A glutamate on a helix of FliW, a flagellar assembly protein from Brevibacillus, is the most distinctive residue of this site, with polar and nonpolar side chains of a 79-residue minibinder gathered around it. All structures and binding effects here are computed from modelled interfaces, and none is measured.

The target sequence: MIVDTANFGELNVKEEMTITFPDGILGFEELRQFAMLETDTNTLLWLQSLENANIAFPIICPFLLQDDYSFELDDVVLTKMDITSEDDVMVYSIVTIPEKIEDMTANLLAPLVVNNKNRLGQQIVLRDERYPLKHKILREGL

The starting binder: SLEEIIEELEDYQFYQAFVLRPRDGDEDNPWSVVIRGFKLPRDDEDLSEIDYRMKVERFPSREEAVNFMREVEEAFRNR

Folding the sequences together gives this model.
């Protein structure tokens, strides 16, 4: 599928790159169809809306933040996403890139959960005080 | 066992963990704790060479699974 994007130009989006978020993403609940785009680095991916060329979310695998990240997935989420086994589950965090790149943050409070078998995604909100909305990604020290 | 997980992930830099009750899970131990460890590639290595390992432990109750996840958290924090 050929898709125009504001930041990446014209892309050939293959079906295996697509992810459907039936409930959308917080603040963008009307956008449900996305493509996951790789960059030149391992650290950032982009979740490009297929419904609005101007909307893309930078995302990161939380394990690349060098912090432990643990939580529960409740039965409501598992049923809604048709998650049948442990192998189905992938986890990502939305990143905010401010004017100074060293001030980048990841949303650890509301991760994106993706079933890599059926390409369904859902943003969930954790009830754990350890995980902030703005977790600084680039640390220069302790 | 916790000891086996720590040993198998000894050389992995960081991890993620989560608790779930998968539909294809064991009837006697339906609650799973998933632990994934990751090694970053060296600066000049291809992204496709990211080394990761997944371990799963299963429990009869949510409480036991969550307690085990907490034990993993503490063990990895102290290494």
């Amino acid at each position: 599928m050929i898709v125009d994007t504001a930041n990446f130009g014209e892309l050939n989006v293959k079906e295996e790159m697509t992810i459907t978020f039936p409930d959308g993403i917080l603040g963008f609940e009307e956008l449900r169809q996305f493509a996951m785009l790789e960059t030149d680095t391992n650290t950032l991916l982009w979740l490009q809306s297929l419904e609005n060329a101007n909307i893309a979310f930078p995302i990161i695998c939380p394990f690349l933040l060098q912090d432990d990240y643990s939580f529960e997935l409740d039965d409501v989420v598992l049923t809604k996403m048709d998650i049948t086994s442990e192998d189905d589950v992938m986890v990502y965090s939305i990143v905010t890139i401010p004017e100074k790149i060293e001030d980048m943050t990841a949303n650890l409070l509301a991760p994106l959960v993706v079933n890599n078998k059926n390409r369904l995604g859902q943003q969930i909100v954790l009830r754990d005080e350890r995980y902030p909305l703005k977790h600084k990604i680039l640390r220069e020290g302790l | 066992s916790l000891e086996e997980i720590i040993e198998e992930l000894e050389d992995y830099q960081f991890y993620q963990a989560f608790v779930l009750r998968p539909r294809d899970g064991d009837e006697d131990n339906p609650w799973s704790v998933v632990i994934r460890g990751f090694k970053l590639p060296r600066d000049d290595e291809d992204l496709s060479e990211i080394d990761y390992r997944m371990k799963v432990e299963r429990f009869p109750s949510r409480e036991e699974a969550v307690n085990f996840m907490r034990e993993v958290e503490e063990a990895f924090r102290n290494r």

That glutamate is the target's E86. Nearby, the binder's first strand pairs with the target strand around Y69 and F71, while its second helix faces the target's S70, E72 and R130. Each step mutates the current lead, which at first is the starting binder.

We begin with S32→K in the binder's second strand, where the serine hydrogen-bonds to the target's E86 and rests against it. The variant's predicted grip on the target is far looser than before, and the mutation is dropped. No reliable bound arrangement emerges, so there are no new contacts to read. Lysine beside glutamate sounds attractive, but the binder's R58 already pairs with E86, and a long side chain may not fit here.

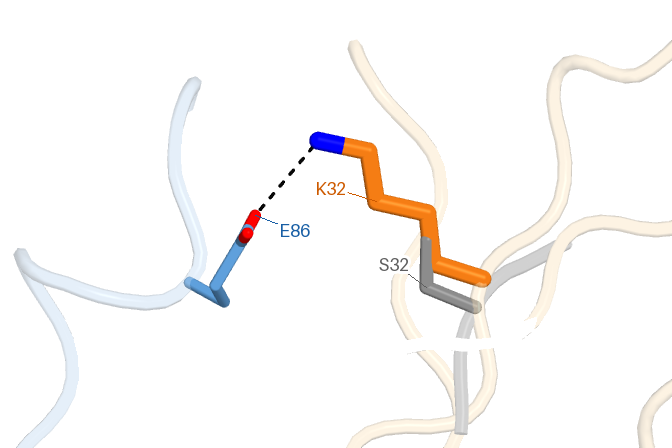
The binder's S32→K near the target's E86, with the old side chain in gray, the new one in orange and target residues in blue. Only one of the repeated predictions is pictured each time, with dashes for its possible hydrogen bonds; the text goes by what most predictions agree on, which may be fewer bonds.

The next step is F14→N in the binder's first strand, where the phenylalanine lies against the target's F63 and Q66. With this mutation, computed affinity rises, and the variant becomes the current lead. Asparagine still touches both residues and adds a hydrogen bond to the backbone of F63. Its amide probably satisfies a polar backbone group that the ring could only cover.

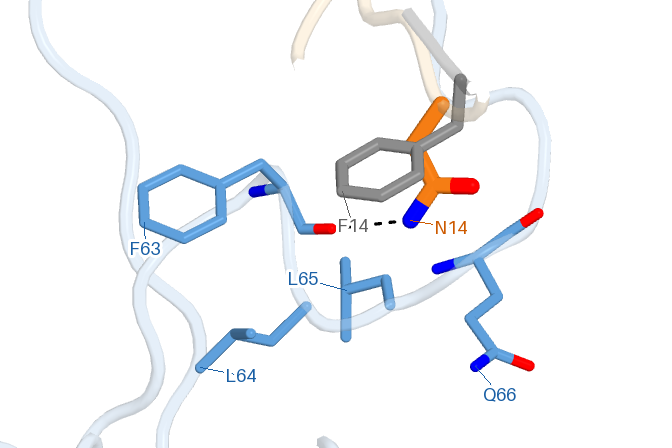
F14→N with the target's F63, L64, L65 and Q66.

Now consider V66→K in the binder's second helix, where valine contacts the target's E72. It yields a binder predicted to grip about as firmly as the current lead, which stays in place. The lysine only grazes E72, while the binder's R62 settles against that glutamate. Since R62 already forms a salt bridge there, another positive charge may have little to add.

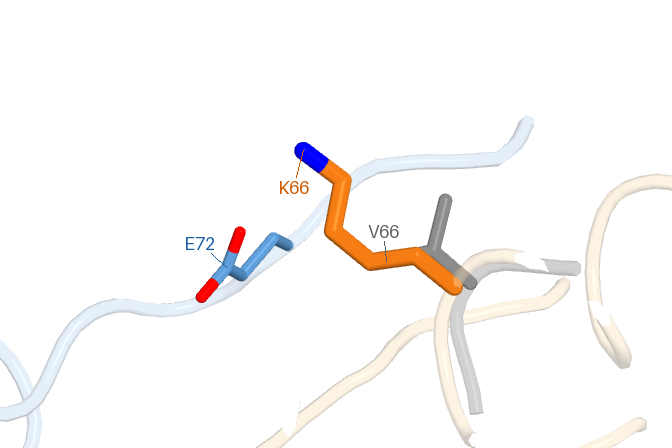
V66→K beside the target's E72.

A17→L alters the binder's first strand, where the alanine's backbone hydrogen-bonds to the target's Y69 and F71. The prediction classes this mutation as affinity-enhancing, and it joins the current lead. Leucine keeps those bonds and adds side-chain contact with the target's S70. Hydrogen bonds also appear from the binder's N14 and Y15 to the backbones of the target's Q66 and D67, respectively, and from the binder's R70 to S70. The larger side chain plausibly fills spare room and steadies the strand pairing.

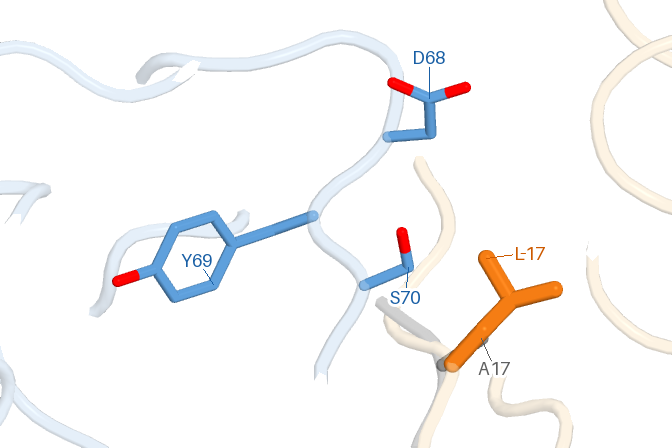
A17→L with the target's D68, Y69 and S70.

E73→K reverses a charge on the binder's second helix. The glutamate forms a salt bridge with the target's R130 and a hydrogen bond with S70, though it also lies near the negatively charged D68. Relative to the current lead, the modelled interaction is much weaker, so glutamate stays. Lysine pairs with D68 and keeps the bond to S70, but now faces R130 with a like charge, and the new bonds from N14 and Y15 disappear. The attraction to R130 seems to be worth more than one to D68.

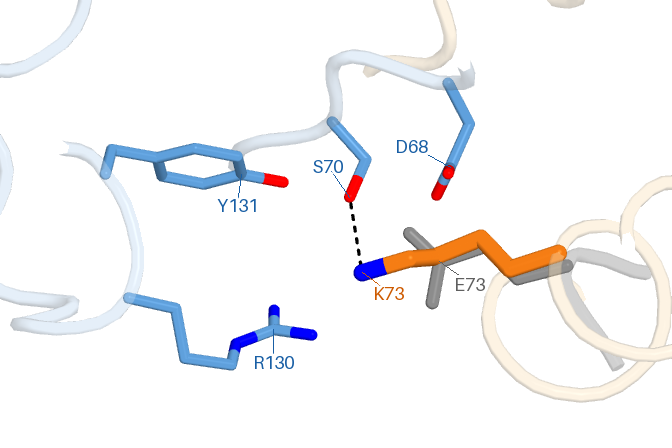
E73→K among the target's D68, S70, R130 and Y131.

The following step combines F18→A and D44→L. The binder's F18, on the first strand, nestles against the target's F71, L73 and V89, while D44, in a loop, only brushes the target's T41. Predicted binding is severely impaired, and neither mutation is kept. The variant has no dependable modelled placement on the target. Stripping a ring from a hydrophobic patch is the more obvious suspect, but the two mutations cannot be judged separately.

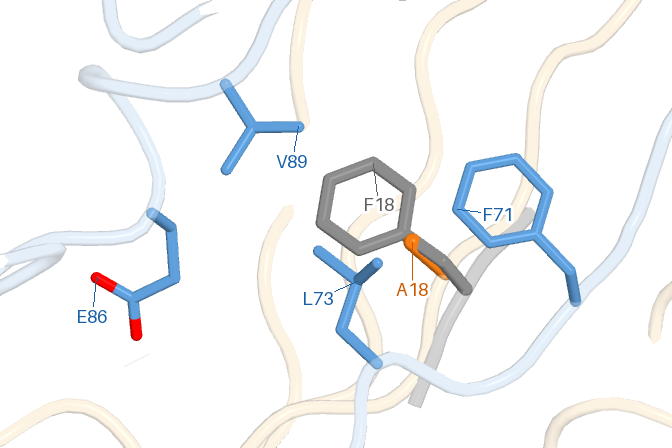
F18→A with the target's F71, L73, E86 and V89.

F38→Y adds a hydroxyl to a ring on the binder's second strand that leans on the target's F63. The predicted grip is neither appreciably tighter nor looser, and the current lead is unchanged. Tyrosine makes the same contact, while the binder's Q16 shifts from the target's V91 to F63. The shared ring apparently does the work, and the hydroxyl finds no partner on the target.

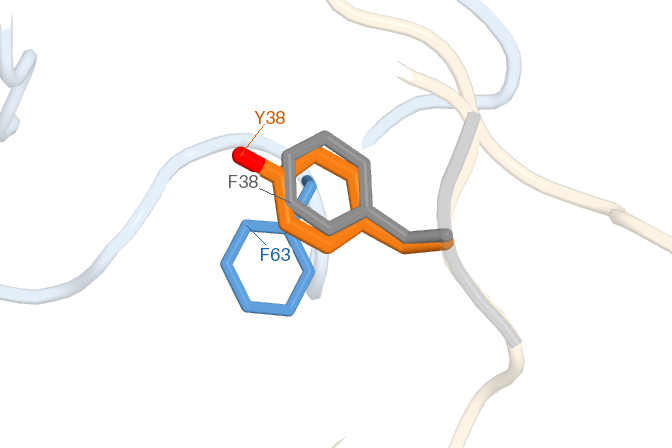
F38→Y beside the target's F63.

R23→K falls in the loop after the binder's first strand, where arginine makes a salt bridge with the target's D82. With lysine introduced, computed affinity holds roughly steady, and arginine is retained. The salt bridge is no longer seen, but K23 lies against the target's T84 and bonds to it backbone to backbone. These contacts may compensate, or the bridge itself may contribute little.

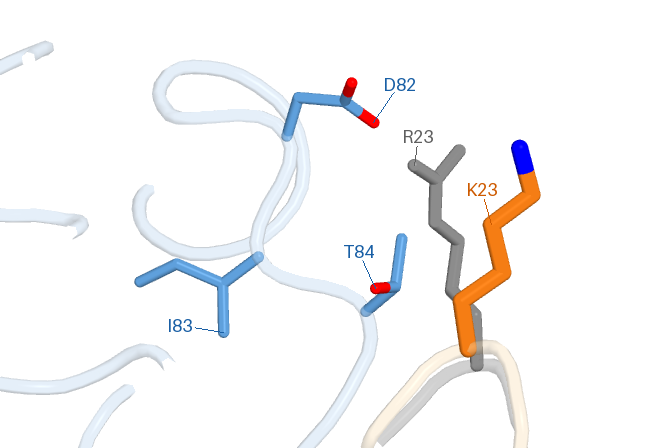
R23→K with the target's D82, I83 and T84.

E73→Y returns to the binder glutamate that sits near the target's D68 and bonds to S70 and R130. The resulting binder is predicted to grip far less firmly than the current lead and is set aside. Tyrosine rests on D68 with neither of the old bonds, and the binder's R70 also loses its hydrogen bond to S70. A neutral replacement fares badly just as a positive one does, which suggests that the negative charge itself matters.

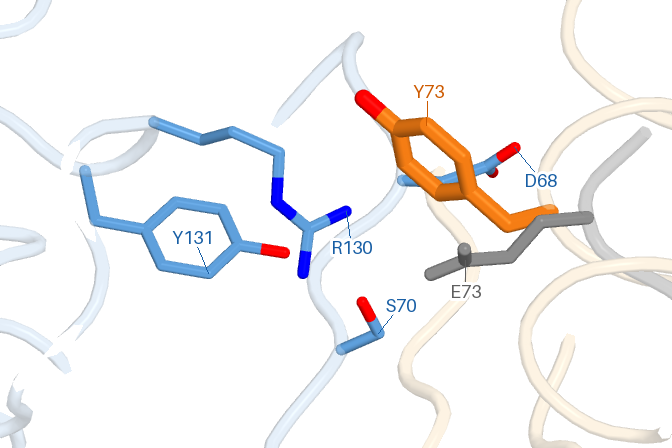
E73→Y with the target's D68, S70, R130 and Y131.

Next come Q16→E and D46→S together. The binder's Q16, on the first strand, contacts the target's V91, while D46, in a loop, has no consistent partner on the target. The pair is predicted to be affinity-enhancing, and both mutations enter the current lead. E16 only skims the target's P62, F63, Y69 and V91, and S46 grazes N42, against which the binder's L47 now rests. These light contacts do not explain the gain, and this step alone cannot assign it to either mutation.

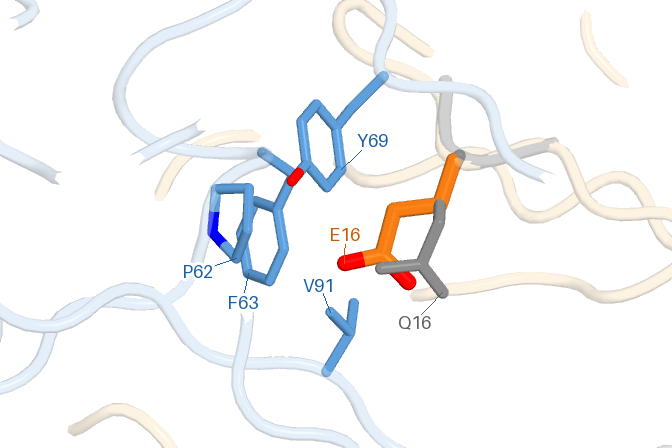
Q16→E with the target's P62, F63, Y69 and V91.

E73→Y is now tried on this updated lead, where the binder's glutamate still lies near the target's D68 and bonds to S70 and R130. The mutation makes the predicted interaction much weaker and is discarded. This time tyrosine touches D68 and R130 and even hydrogen-bonds to the arginine, but the binder's R70 again lets go of S70. A neutral hydrogen bond seems a poor substitute for the salt bridge, perhaps because E73 also offsets the binder's own R70 and R77 near R130.

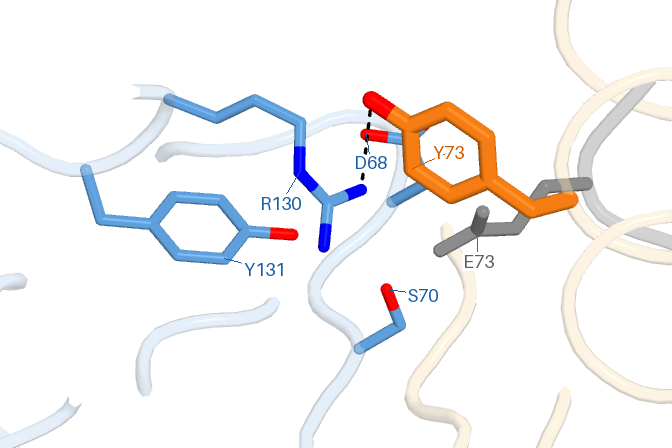
E73→Y in the updated lead, with the target's D68, S70, R130 and Y131.

Another step pairs R21→H with R70→P. The binder's R21, in a loop, forms a salt bridge with the target's D75. Its R70, in the second helix, hydrogen-bonds to the target's S70 and sits near the like-charged R130. Modelled binding is greatly impaired, and both arginines stay. Histidine makes only glancing contact with the target's D75 and L78, and proline makes no lasting contact. Proline also lacks the backbone NH that a helix relies on, so helix distortion, the lost bonds or both could be responsible.

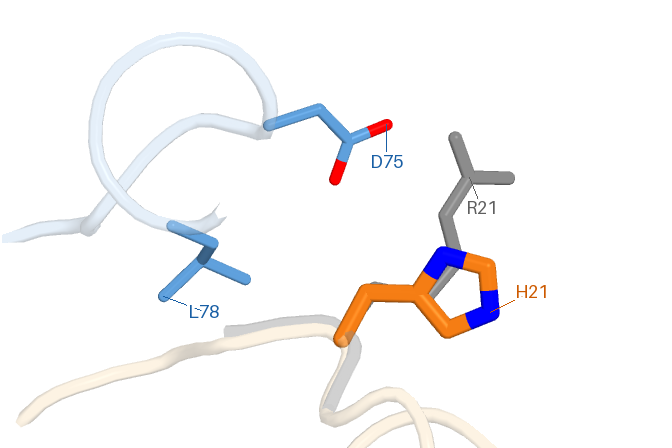
R21→H near the target's D75 and L78.

F38→L and L47→F exchange ring and branched side chains. The binder's F38 contacts the target's F63, and its loop residue L47 contacts the target's N42 and L45. The variant's predicted grip is looser than before, so it is not adopted. L38 touches F63 and L64, and F47 touches N42, T43 and L64, but the contact with L45 goes, as does that between the binder's I50 and F63. The hydrophobic cluster may fit less well, though neither mutation can be singled out.

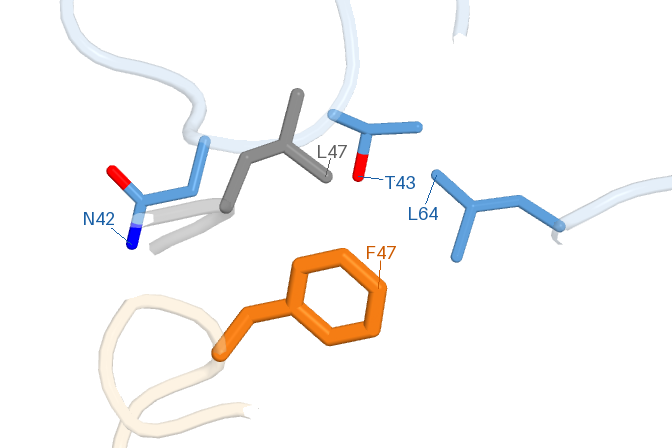
L47→F with the target's N42, T43 and L64, the old binder laid onto the new pose.

R23→I revisits the binder's loop arginine, which in the current lead pairs with the target's D82 and bonds through its backbone to T84. With isoleucine introduced, predicted affinity falls, and arginine remains. I23 lies against D82, I83 and T84, but its backbone bond moves to I83, and the binder's neighbouring D24 loses its hold on the target's T84 and S85. Lysine is tolerated without the salt bridge, so the likelier problem is that an uncharged, β-branched side chain shifts the loop.

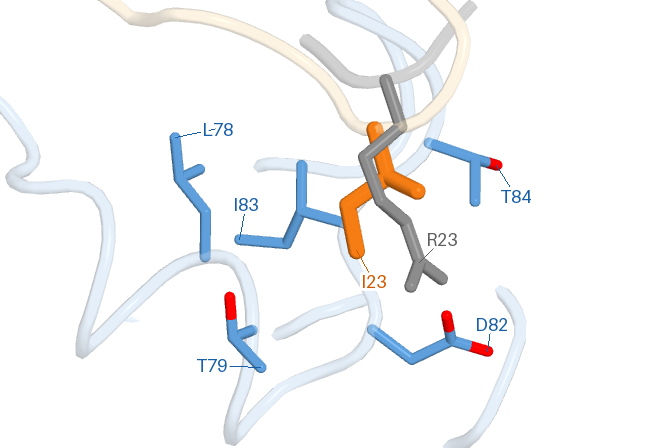
R23→I with the target's L78, T79, D82, I83 and T84.

L47→M changes only the binder's loop leucine that rests on the target's N42 and L45. It yields a binder expected to grip about as firmly as the current lead, so leucine stays. Methionine keeps both contacts and also reaches the target's T43, C61 and L64. A wider reach need not mean better predicted binding, and here the cost of ordering a flexible side chain may cancel the benefit.

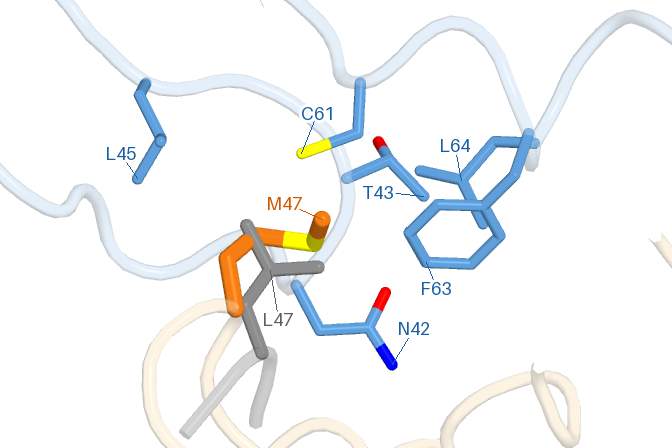
L47→M with the target's N42, T43, L45, C61, F63 and L64.

S46→D restores the binder's original aspartate at a loop position where serine just brushes the target's N42. The mutation is predicted to be essentially affinity-neutral, and serine is kept. Aspartate touches N42 just as lightly. Because undoing D46→S costs nothing evident, the earlier paired gain probably comes from Q16→E, although the contacts still do not say why.

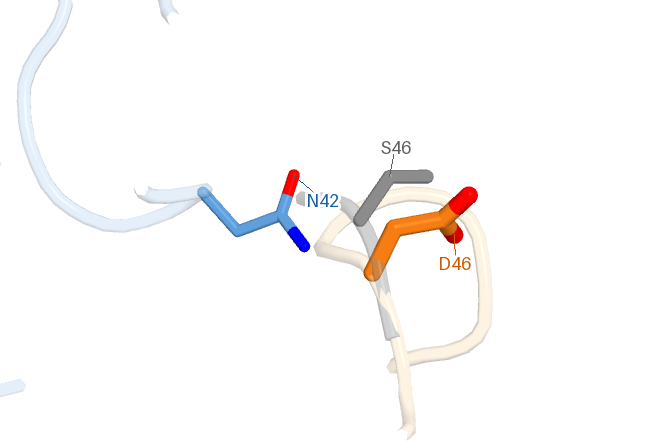
S46→D beside the target's N42.

The best design overall carries F14→N, Q16→E, A17→L and D46→S. It is predicted to bind far better than the starting binder, and its interface is modelled with confidence.

Its sequence: SLEEIIEELEDYQNYELFVLRPRDGDEDNPWSVVIRGFKLPRDDESLSEIDYRMKVERFPSREEAVNFMREVEEAFRNR

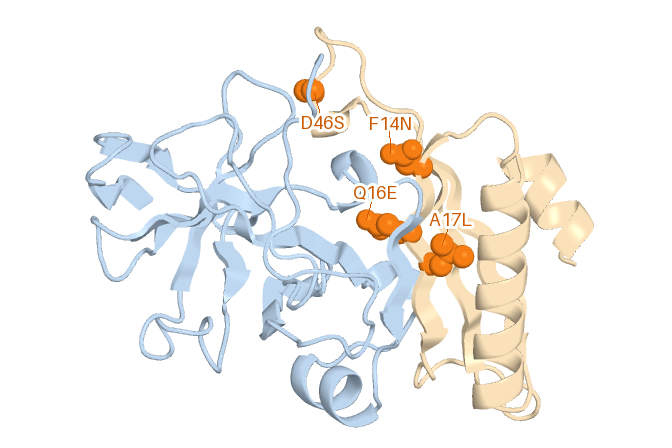
The whole final complex, with the target in pale blue, the binder in pale orange and side chains that differ from the start as orange spheres.

The predictions favor a binder whose first strand pairs closely with the target's backbone from D67 to L73. Along that binder strand, they favor asparagine at 14 to bond with the backbone of the target's F63 and Q66, leucine at 17 to cover S70, and probably glutamate at 16. The binder's F18 is best left against the target's F71 and V89, though its removal is tested only in combination.

Elsewhere on the binder, the predictions favor a small serine at 32 beside the target's E86, glutamate at 73 facing R130, and arginine or lysine at 23 near D82. Either phenylalanine or tyrosine serves at 38, and either leucine or methionine at 47, while 46 and 66 tolerate the alternatives tried. They disfavor lysine at 32, lysine or tyrosine at 73, and isoleucine at 23, along with the combinations of F18→A with D44→L, R21→H with R70→P, and F38→L with L47→F.